A single leucine, surrounded by glutamates on a helix, gives this site on the gene 5.5 protein of Enterobacteria phage T3 its character: greasy surface right beside negative charge. The binder is a nanobody. Every structure and change in binding described here is a computational prediction, not an observation.

Target sequence: MAITKKFKVSFDVTLKLDSETEELMREKILDLAHRAGAGEEITPMDRELLVQALTRGPDGAAAFAVRQGIRNAVKEMFEETSDKSLLKLSPATVREVF

Starting nanobody, numbered sequentially along its chain: EVQLVESGGGLVQPGGSLRLSCAASGRISSSYPMAWYRQAPGKGRELVAGISSGGGTYYADSVKGRFTISRDNAKNTLYLQMNSLRPEDTAVYYCAALKADTEQPFLWPVLSPGYWGQGTLVTVSS

Co-folded model of the target and the binder:
């Protein structure tokens, strides 16, 4: 007899970026634009970051970066604290709330 | 004038180990995060590991458990111990430093480092 149950977890996160971190993010986007425009390979994550910046402006790029960062942090926390033979974590869904 | 100089690259067989070093000189603050990036042929440059001034670390999933980042502040030197090397680890490895201290390592993949080294080649092949 085996028991299998599925759960959904959600919580709110508020992040405030300081101006220095925002500047580093903008510098990343500019560097990606130059590299991509020159035909250099960039990673899939960096390509998506650039798409968000071009389609939704700086606010969109920041939101993407935060969502990706939180998703990775949740994955890392789960990997450090869980027995994967018993628990399986799907990729976290992170949505901006207004 | 800021310089980051990597060393320790070379040819190694699968399963082998290498230790990369990065000597920092100039006006790089030891209070700022430092990191290792790598770029394989035909691929984008990716963050491999990072360490904050407070000792918080970041590792890419592909290297967790195999690579260890560390920093010797007295020598102003960053290290990357690479164990259990695989052919897919073949890349030019770059030392980098951020211009601002952030204690949010999960954001590092989307932040631009302010300073880069010239790179050291690691080849994993039999």

That leucine is the target's L24. The binder's third variable loop, CDR3, meets it with L98, L111 and the backbone of S112, while F106 and V110 rest on another target helix. The binder's framework adds salt bridges, from D61 and K64 to target K75 and E79. Every swap is made in the binder, on the best design so far, called the parent.

## Design 1: K99→R

K99→R leaves computed binding about level. Arginine keeps this CDR3 position's salt bridge to target E27, suggesting that either positive side chain serves. The parent stays.

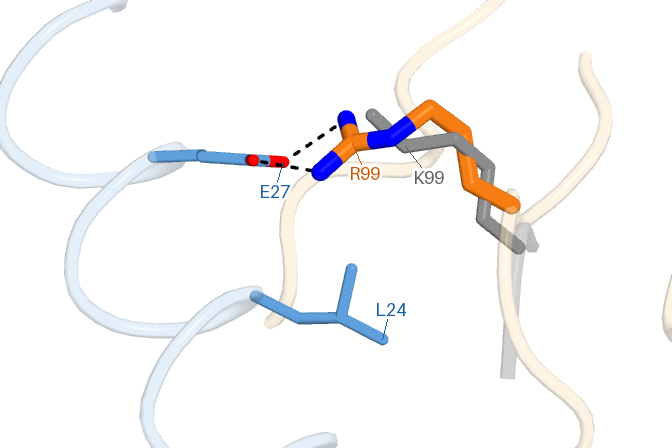
K99→R, with the old side chain in gray, the new in orange, and target L24 and E27 in blue. Only one of the repeated predictions is pictured each time, with dashes for its possible hydrogen bonds; the text follows the consensus of the predictions, so the two can differ.

## Design 2: S112→N

S112→N is predicted to weaken binding and is dropped. Like serine, asparagine makes a backbone hydrogen bond with target L24 and lies against E27 and K28, so local contacts do not explain the decline. Losses elsewhere may: binder L98 leaves L24, and D61 no longer pairs with target K75.

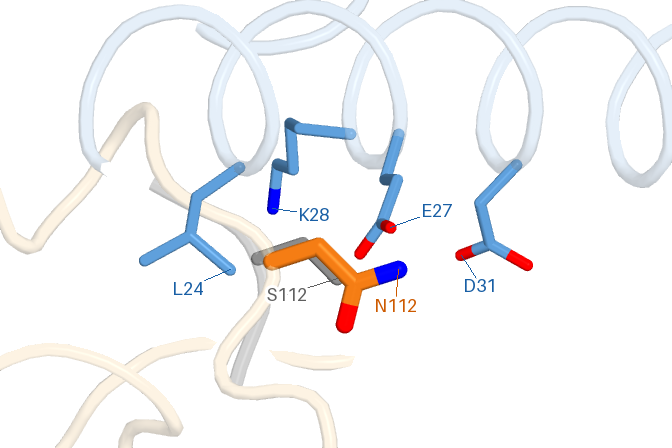
S112→N beside target L24, E27, K28 and D31.

## Design 3: S112→G

With S112→G, computed binding goes down sharply. The nanobody can no longer be placed reliably, so there are no new contacts to read. Glycine removes the side chain that met target E27 and K28, and its flexibility may loosen the backbone that bonded to L24. Serine stays.

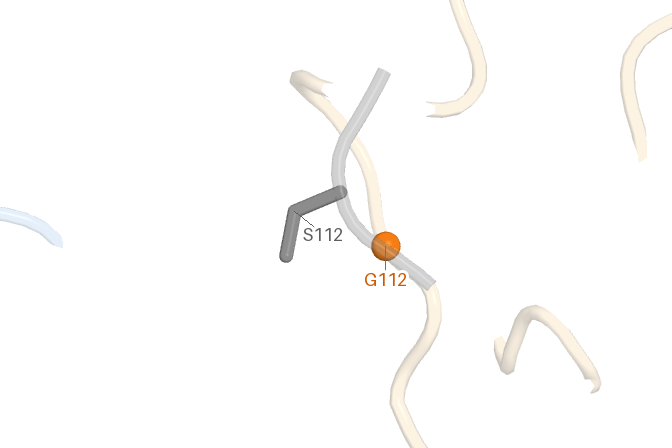
S112→G, with the old binder overlaid on the new pose.

## Design 4: L98→N/A100→V/L111→V

L98→N/A100→V/L111→V is far inferior by the score and is discarded. In the parent, both leucines touch target L24, L111 also reaches T21 and M25, and A100 sits against E20. The variant has no trustworthy pose. Thinning the hydrophobic cover over L24 is a plausible cause, but no single swap can be blamed.

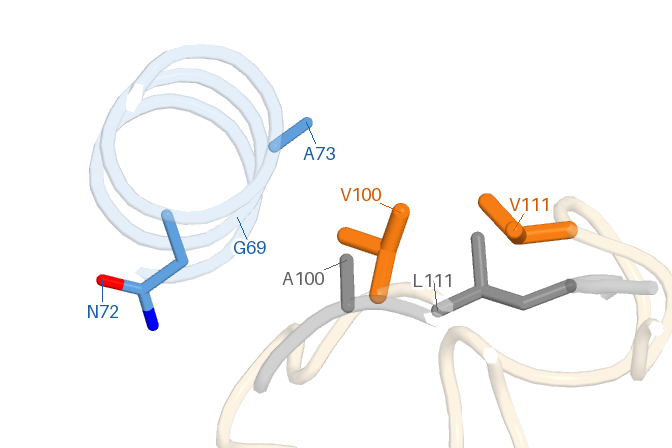
L111→V and A100→V, the old binder overlaid on the new pose, with target G69, N72 and A73.

## Design 5: S112→Q

S112→Q is predicted to strengthen binding, and this design becomes the parent. Glutamine preserves the backbone bond to target L24 and the contacts with E27 and K28, and extends to D31. One carbon longer than asparagine, it probably benefits from reaching the next helical turn. The gain comes even though binder K99 loses its bridge to E27 and F106 slips off target A73.

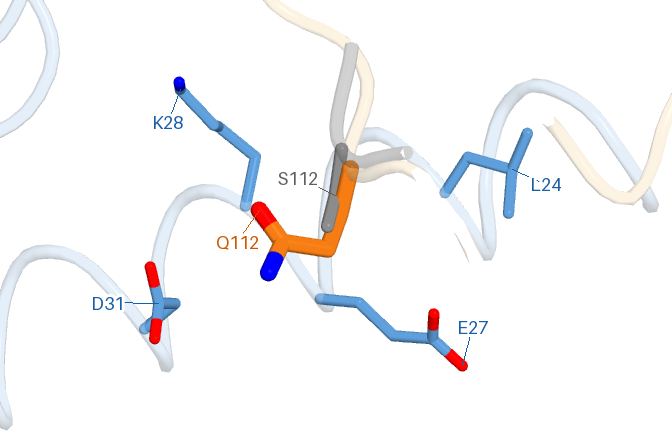
S112→Q beside target L24, E27, K28 and D31.

## Design 6: F106→K

F106→K is predicted to weaken binding greatly. The parent's phenylalanine lies on target V66 and G69, whereas the lysine variant finds no dependable placement. That nonpolar patch likely offers nothing to compensate a charge drawn out of water. The parent is kept.

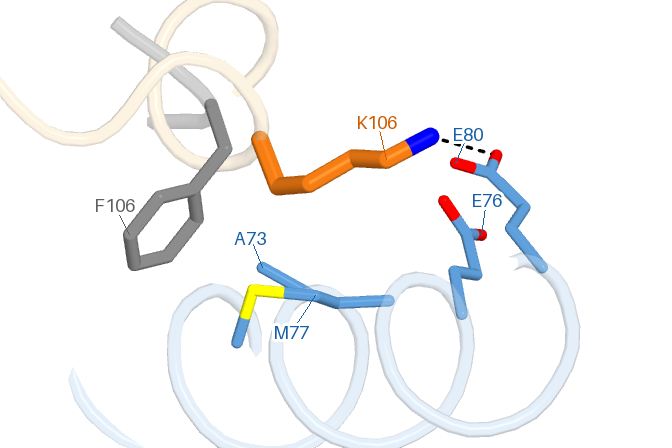
F106→K, the old binder overlaid on the new pose, with target A73, E76, M77 and E80.

## Design 7: K99→F/T102→Q/V110→M/Q112→H

Computed binding goes far down with K99→F/T102→Q/V110→M/Q112→H, and none is retained. Beforehand, K99 has no stable partner and T102 only grazes target T21, but V110 contacts M45, L49 and A65, and Q112 runs along the L24 helix. Disturbing those last two positions seems the likelier cause, though the new pose is too uncertain to tell.

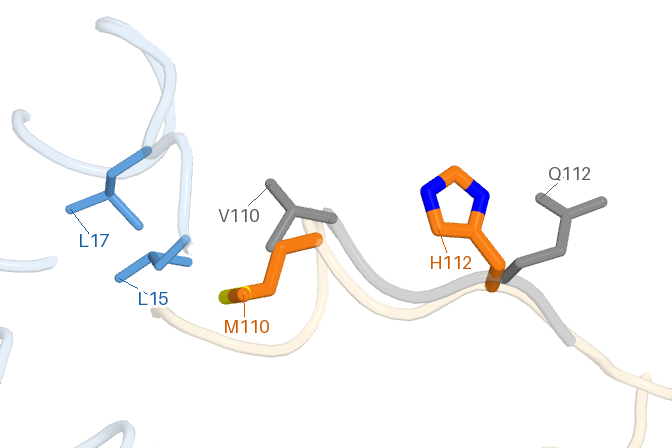
V110→M and Q112→H, the old binder overlaid on the new pose, with target L15 and L17.

## Design 8: E103→P/F106→W/V110→F

E103→P/F106→W/V110→F is superior by the score, and all three carry forward. Where F106 touched target V66 and G69, tryptophan spreads over L15, G69, I70 and A73. F110 keeps valine's partners, target M45, L49 and A65, and adds Q68. Binder K99 also regains its bridge to E27.

Larger rings plausibly cover this mostly nonpolar surface better. Position 103 makes no lasting contact before or after, but proline could stiffen the loop, and it removes a negative charge facing an acidic target. The credit belongs to the set.

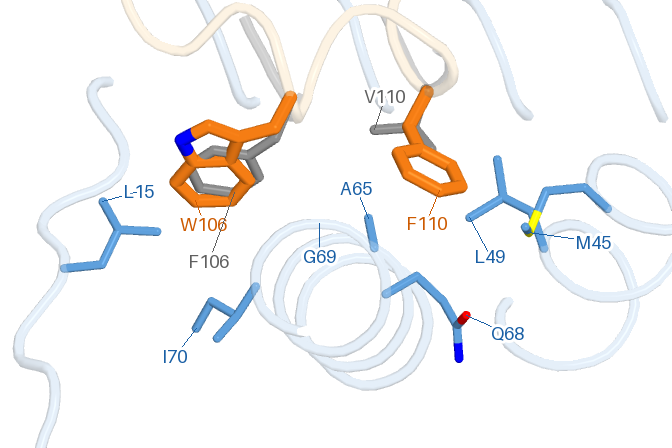
V110→F and F106→W among target L15, M45, L49, A65, Q68, G69 and I70.

## Design 9: W106→Y/L107→V/F110→V/L111→M

W106→Y/L107→V/F110→V/L111→M is predicted to weaken binding severely, so the parent stands. All four original residues press on the target, including L107 on A65 and V66. Three become smaller and the fourth more flexible, and no convincing pose remains. The replacements are still largely hydrophobic, which suggests that shape matters too.

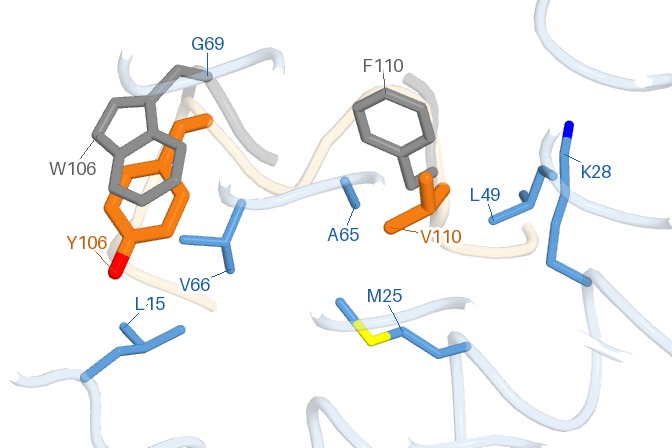
F110→V and W106→Y with target L15, M25, K28, L49, A65, V66 and G69.

## Design 10: A100→K

A100→K roughly ties with the parent by the score and is not adopted. Alanine's contact with target E20 disappears, and lysine finds no steady replacement. Neighbouring binder K99 switches its salt bridge from E27 to E20, so the added charge seems merely to rearrange pairings.

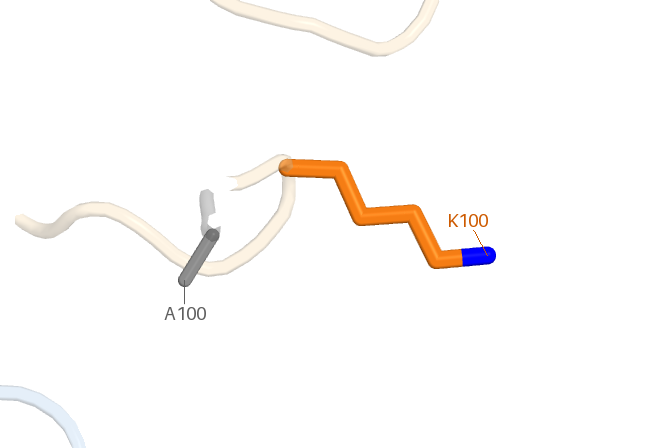
A100→K, with the old binder overlaid on the new pose.

## Design 11: G56→S

G56→S makes little difference to computed binding. Neither residue at this CDR2 position holds on to the target, and the contacts that shift elsewhere apparently balance out. Glycine remains.

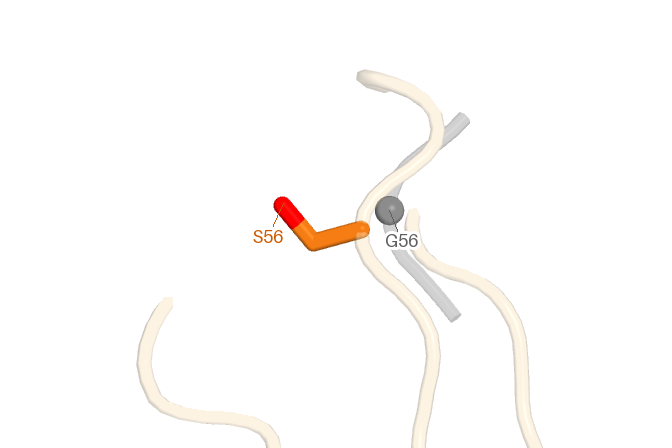
G56→S, with no target residue near enough to draw.

## Design 12: S31→I/K99→R/A100→K/W108→L

Computed binding goes up slightly with S31→I/K99→R/A100→K/W108→L, giving a new parent. R99 maintains the bridge to target E27, while K100 keeps alanine's contact with E20, adds L24 and pairs with E23. Positions 31, in CDR1, and 108 have no consistent target contact in either form.

Two positive residues suit this acidic helix, yet each of those swaps was neutral alone. The small gain may come from their combination, or indirectly from the other two.

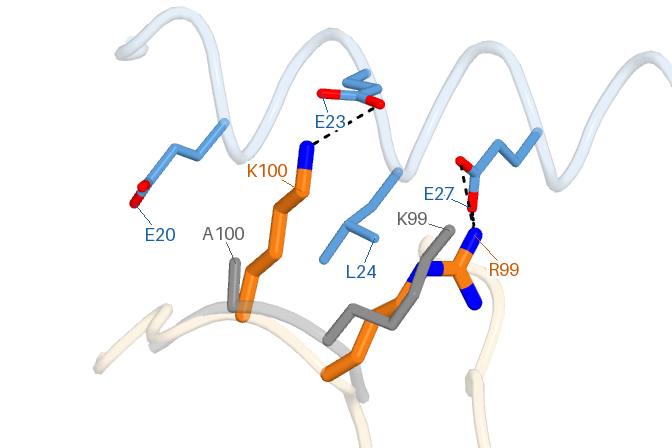
A100→K and K99→R with target E20, E23, L24 and E27.

## Design 13: W106→I

W106→I is predicted to leave binding about the same, and tryptophan stays. Of the ring's target partners, L15, G69, I70 and A73, isoleucine retains only G69. New contacts elsewhere, such as binder P109 on target M45, may compensate. Set beside the lysine result, this suggests that hydrophobic character matters more here than a large ring.

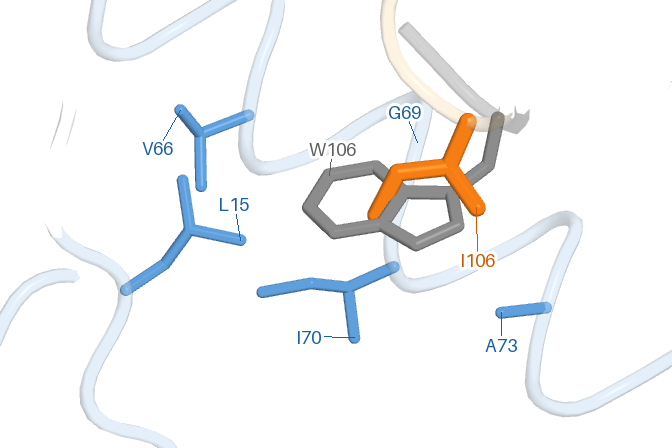
W106→I with target L15, V66, G69, I70 and A73.

## Design 14: R99→V/D101→R/T102→L

By the score, R99→V/D101→R/T102→L is inferior, and it is set aside. The parent's R99 pairs with target E27, D101 brushes E20, and T102 hydrogen-bonds to T21. None of the replacements makes a stable contact, and binder K100 trades target E23 for D18. Losing these polar links probably outweighs new framework hydrogen bonds to target R35 and E41.

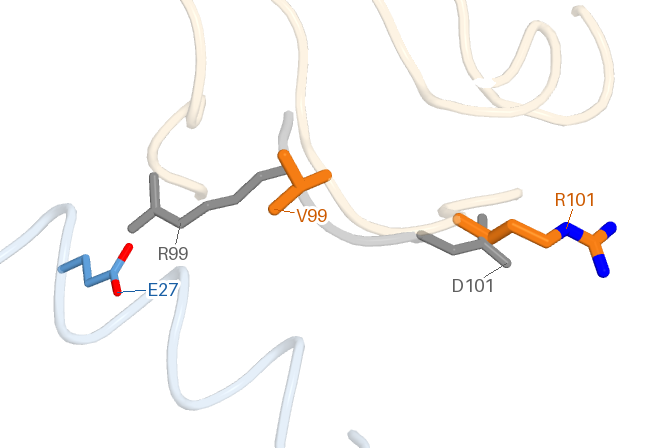
R99→V and D101→R with target E27.

## Design 15: L107→K

L107→K sends computed binding down. Leucine sits on target M25 and V66, whereas lysine turns to T21 and hydrogen-bonds there. Binder L98 and K100 also lose touch with target L24. The new polar contacts appear to be poor payment for the lost hydrophobic packing, and leucine is kept.

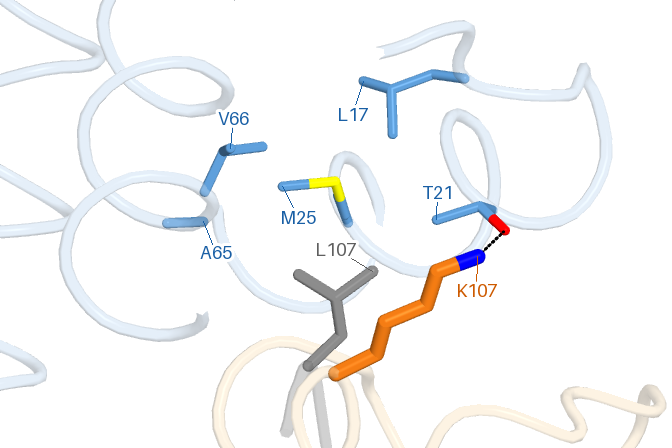
L107→K with target L17, T21, M25, A65 and V66.

## Design 16: S53→G/G56→S/D101→N

With S53→G/G56→S/D101→N, predicted binding holds about steady. The two CDR2 positions lack firm target contacts before and after, and N101 skims target E20 just as aspartate did. These peripheral swaps are not carried forward.

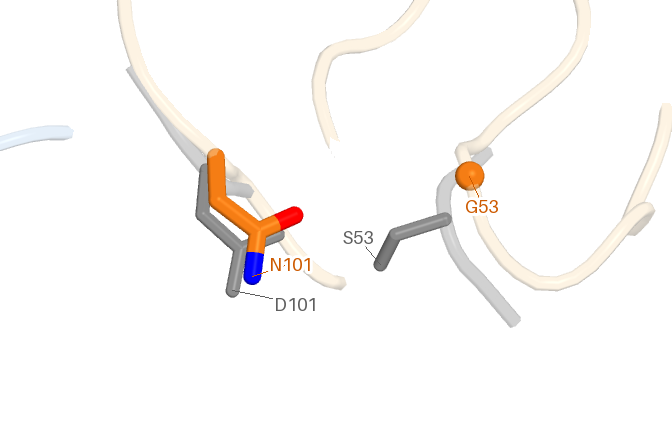
D101→N and S53→G, with no target residue near enough to draw.

## What the target wants

Design 12 is the best overall, far superior to the start by the score, although its predicted interface is only moderately confident. It carries S31→I/K99→R/A100→K/E103→P/F106→W/W108→L/V110→F/S112→Q.

Final sequence: EVQLVESGGGLVQPGGSLRLSCAASGRISSIYPMAWYRQAPGKGRELVAGISSGGGTYYADSVKGRFTISRDNAKNTLYLQMNSLRPEDTAVYYCAALRKDTPQPWLLPFLQPGYWGQGTLVTVSS

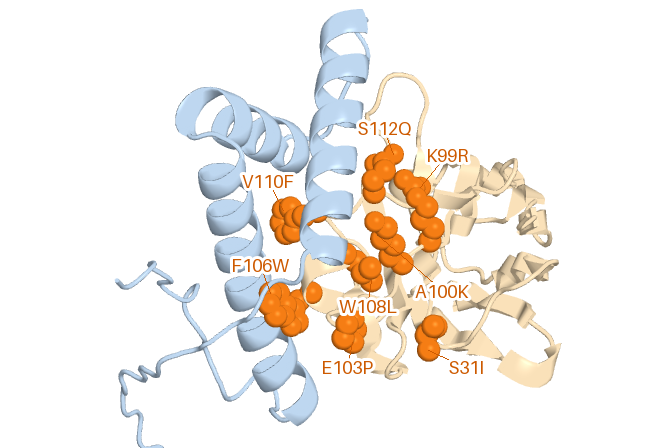
The final complex, with the target pale blue, the binder pale orange, and side chains that differ from the start as orange spheres.

The predictions favor a CDR3 with a hydrophobic centre. Binder L98 and L111 cover target L24, L107 spans target M25 and V66, and F110 lies over target M45, L49 and A65. Position 106 needs a nonpolar side chain against target G69, with tryptophan and isoleucine doing about equally well.

Around that centre, they favor polar residues matched to the helix: glutamine at 112 reaching target D31, threonine at 102 bonding to T21, and, more tentatively, positive side chains at 99 and 100 facing E27 and E23. Framework D61 and K64 supply salt bridges on the other side.

They argue against lysine at 106 or 107, glycine or asparagine at 112, and trimming several hydrophobic contact residues at once.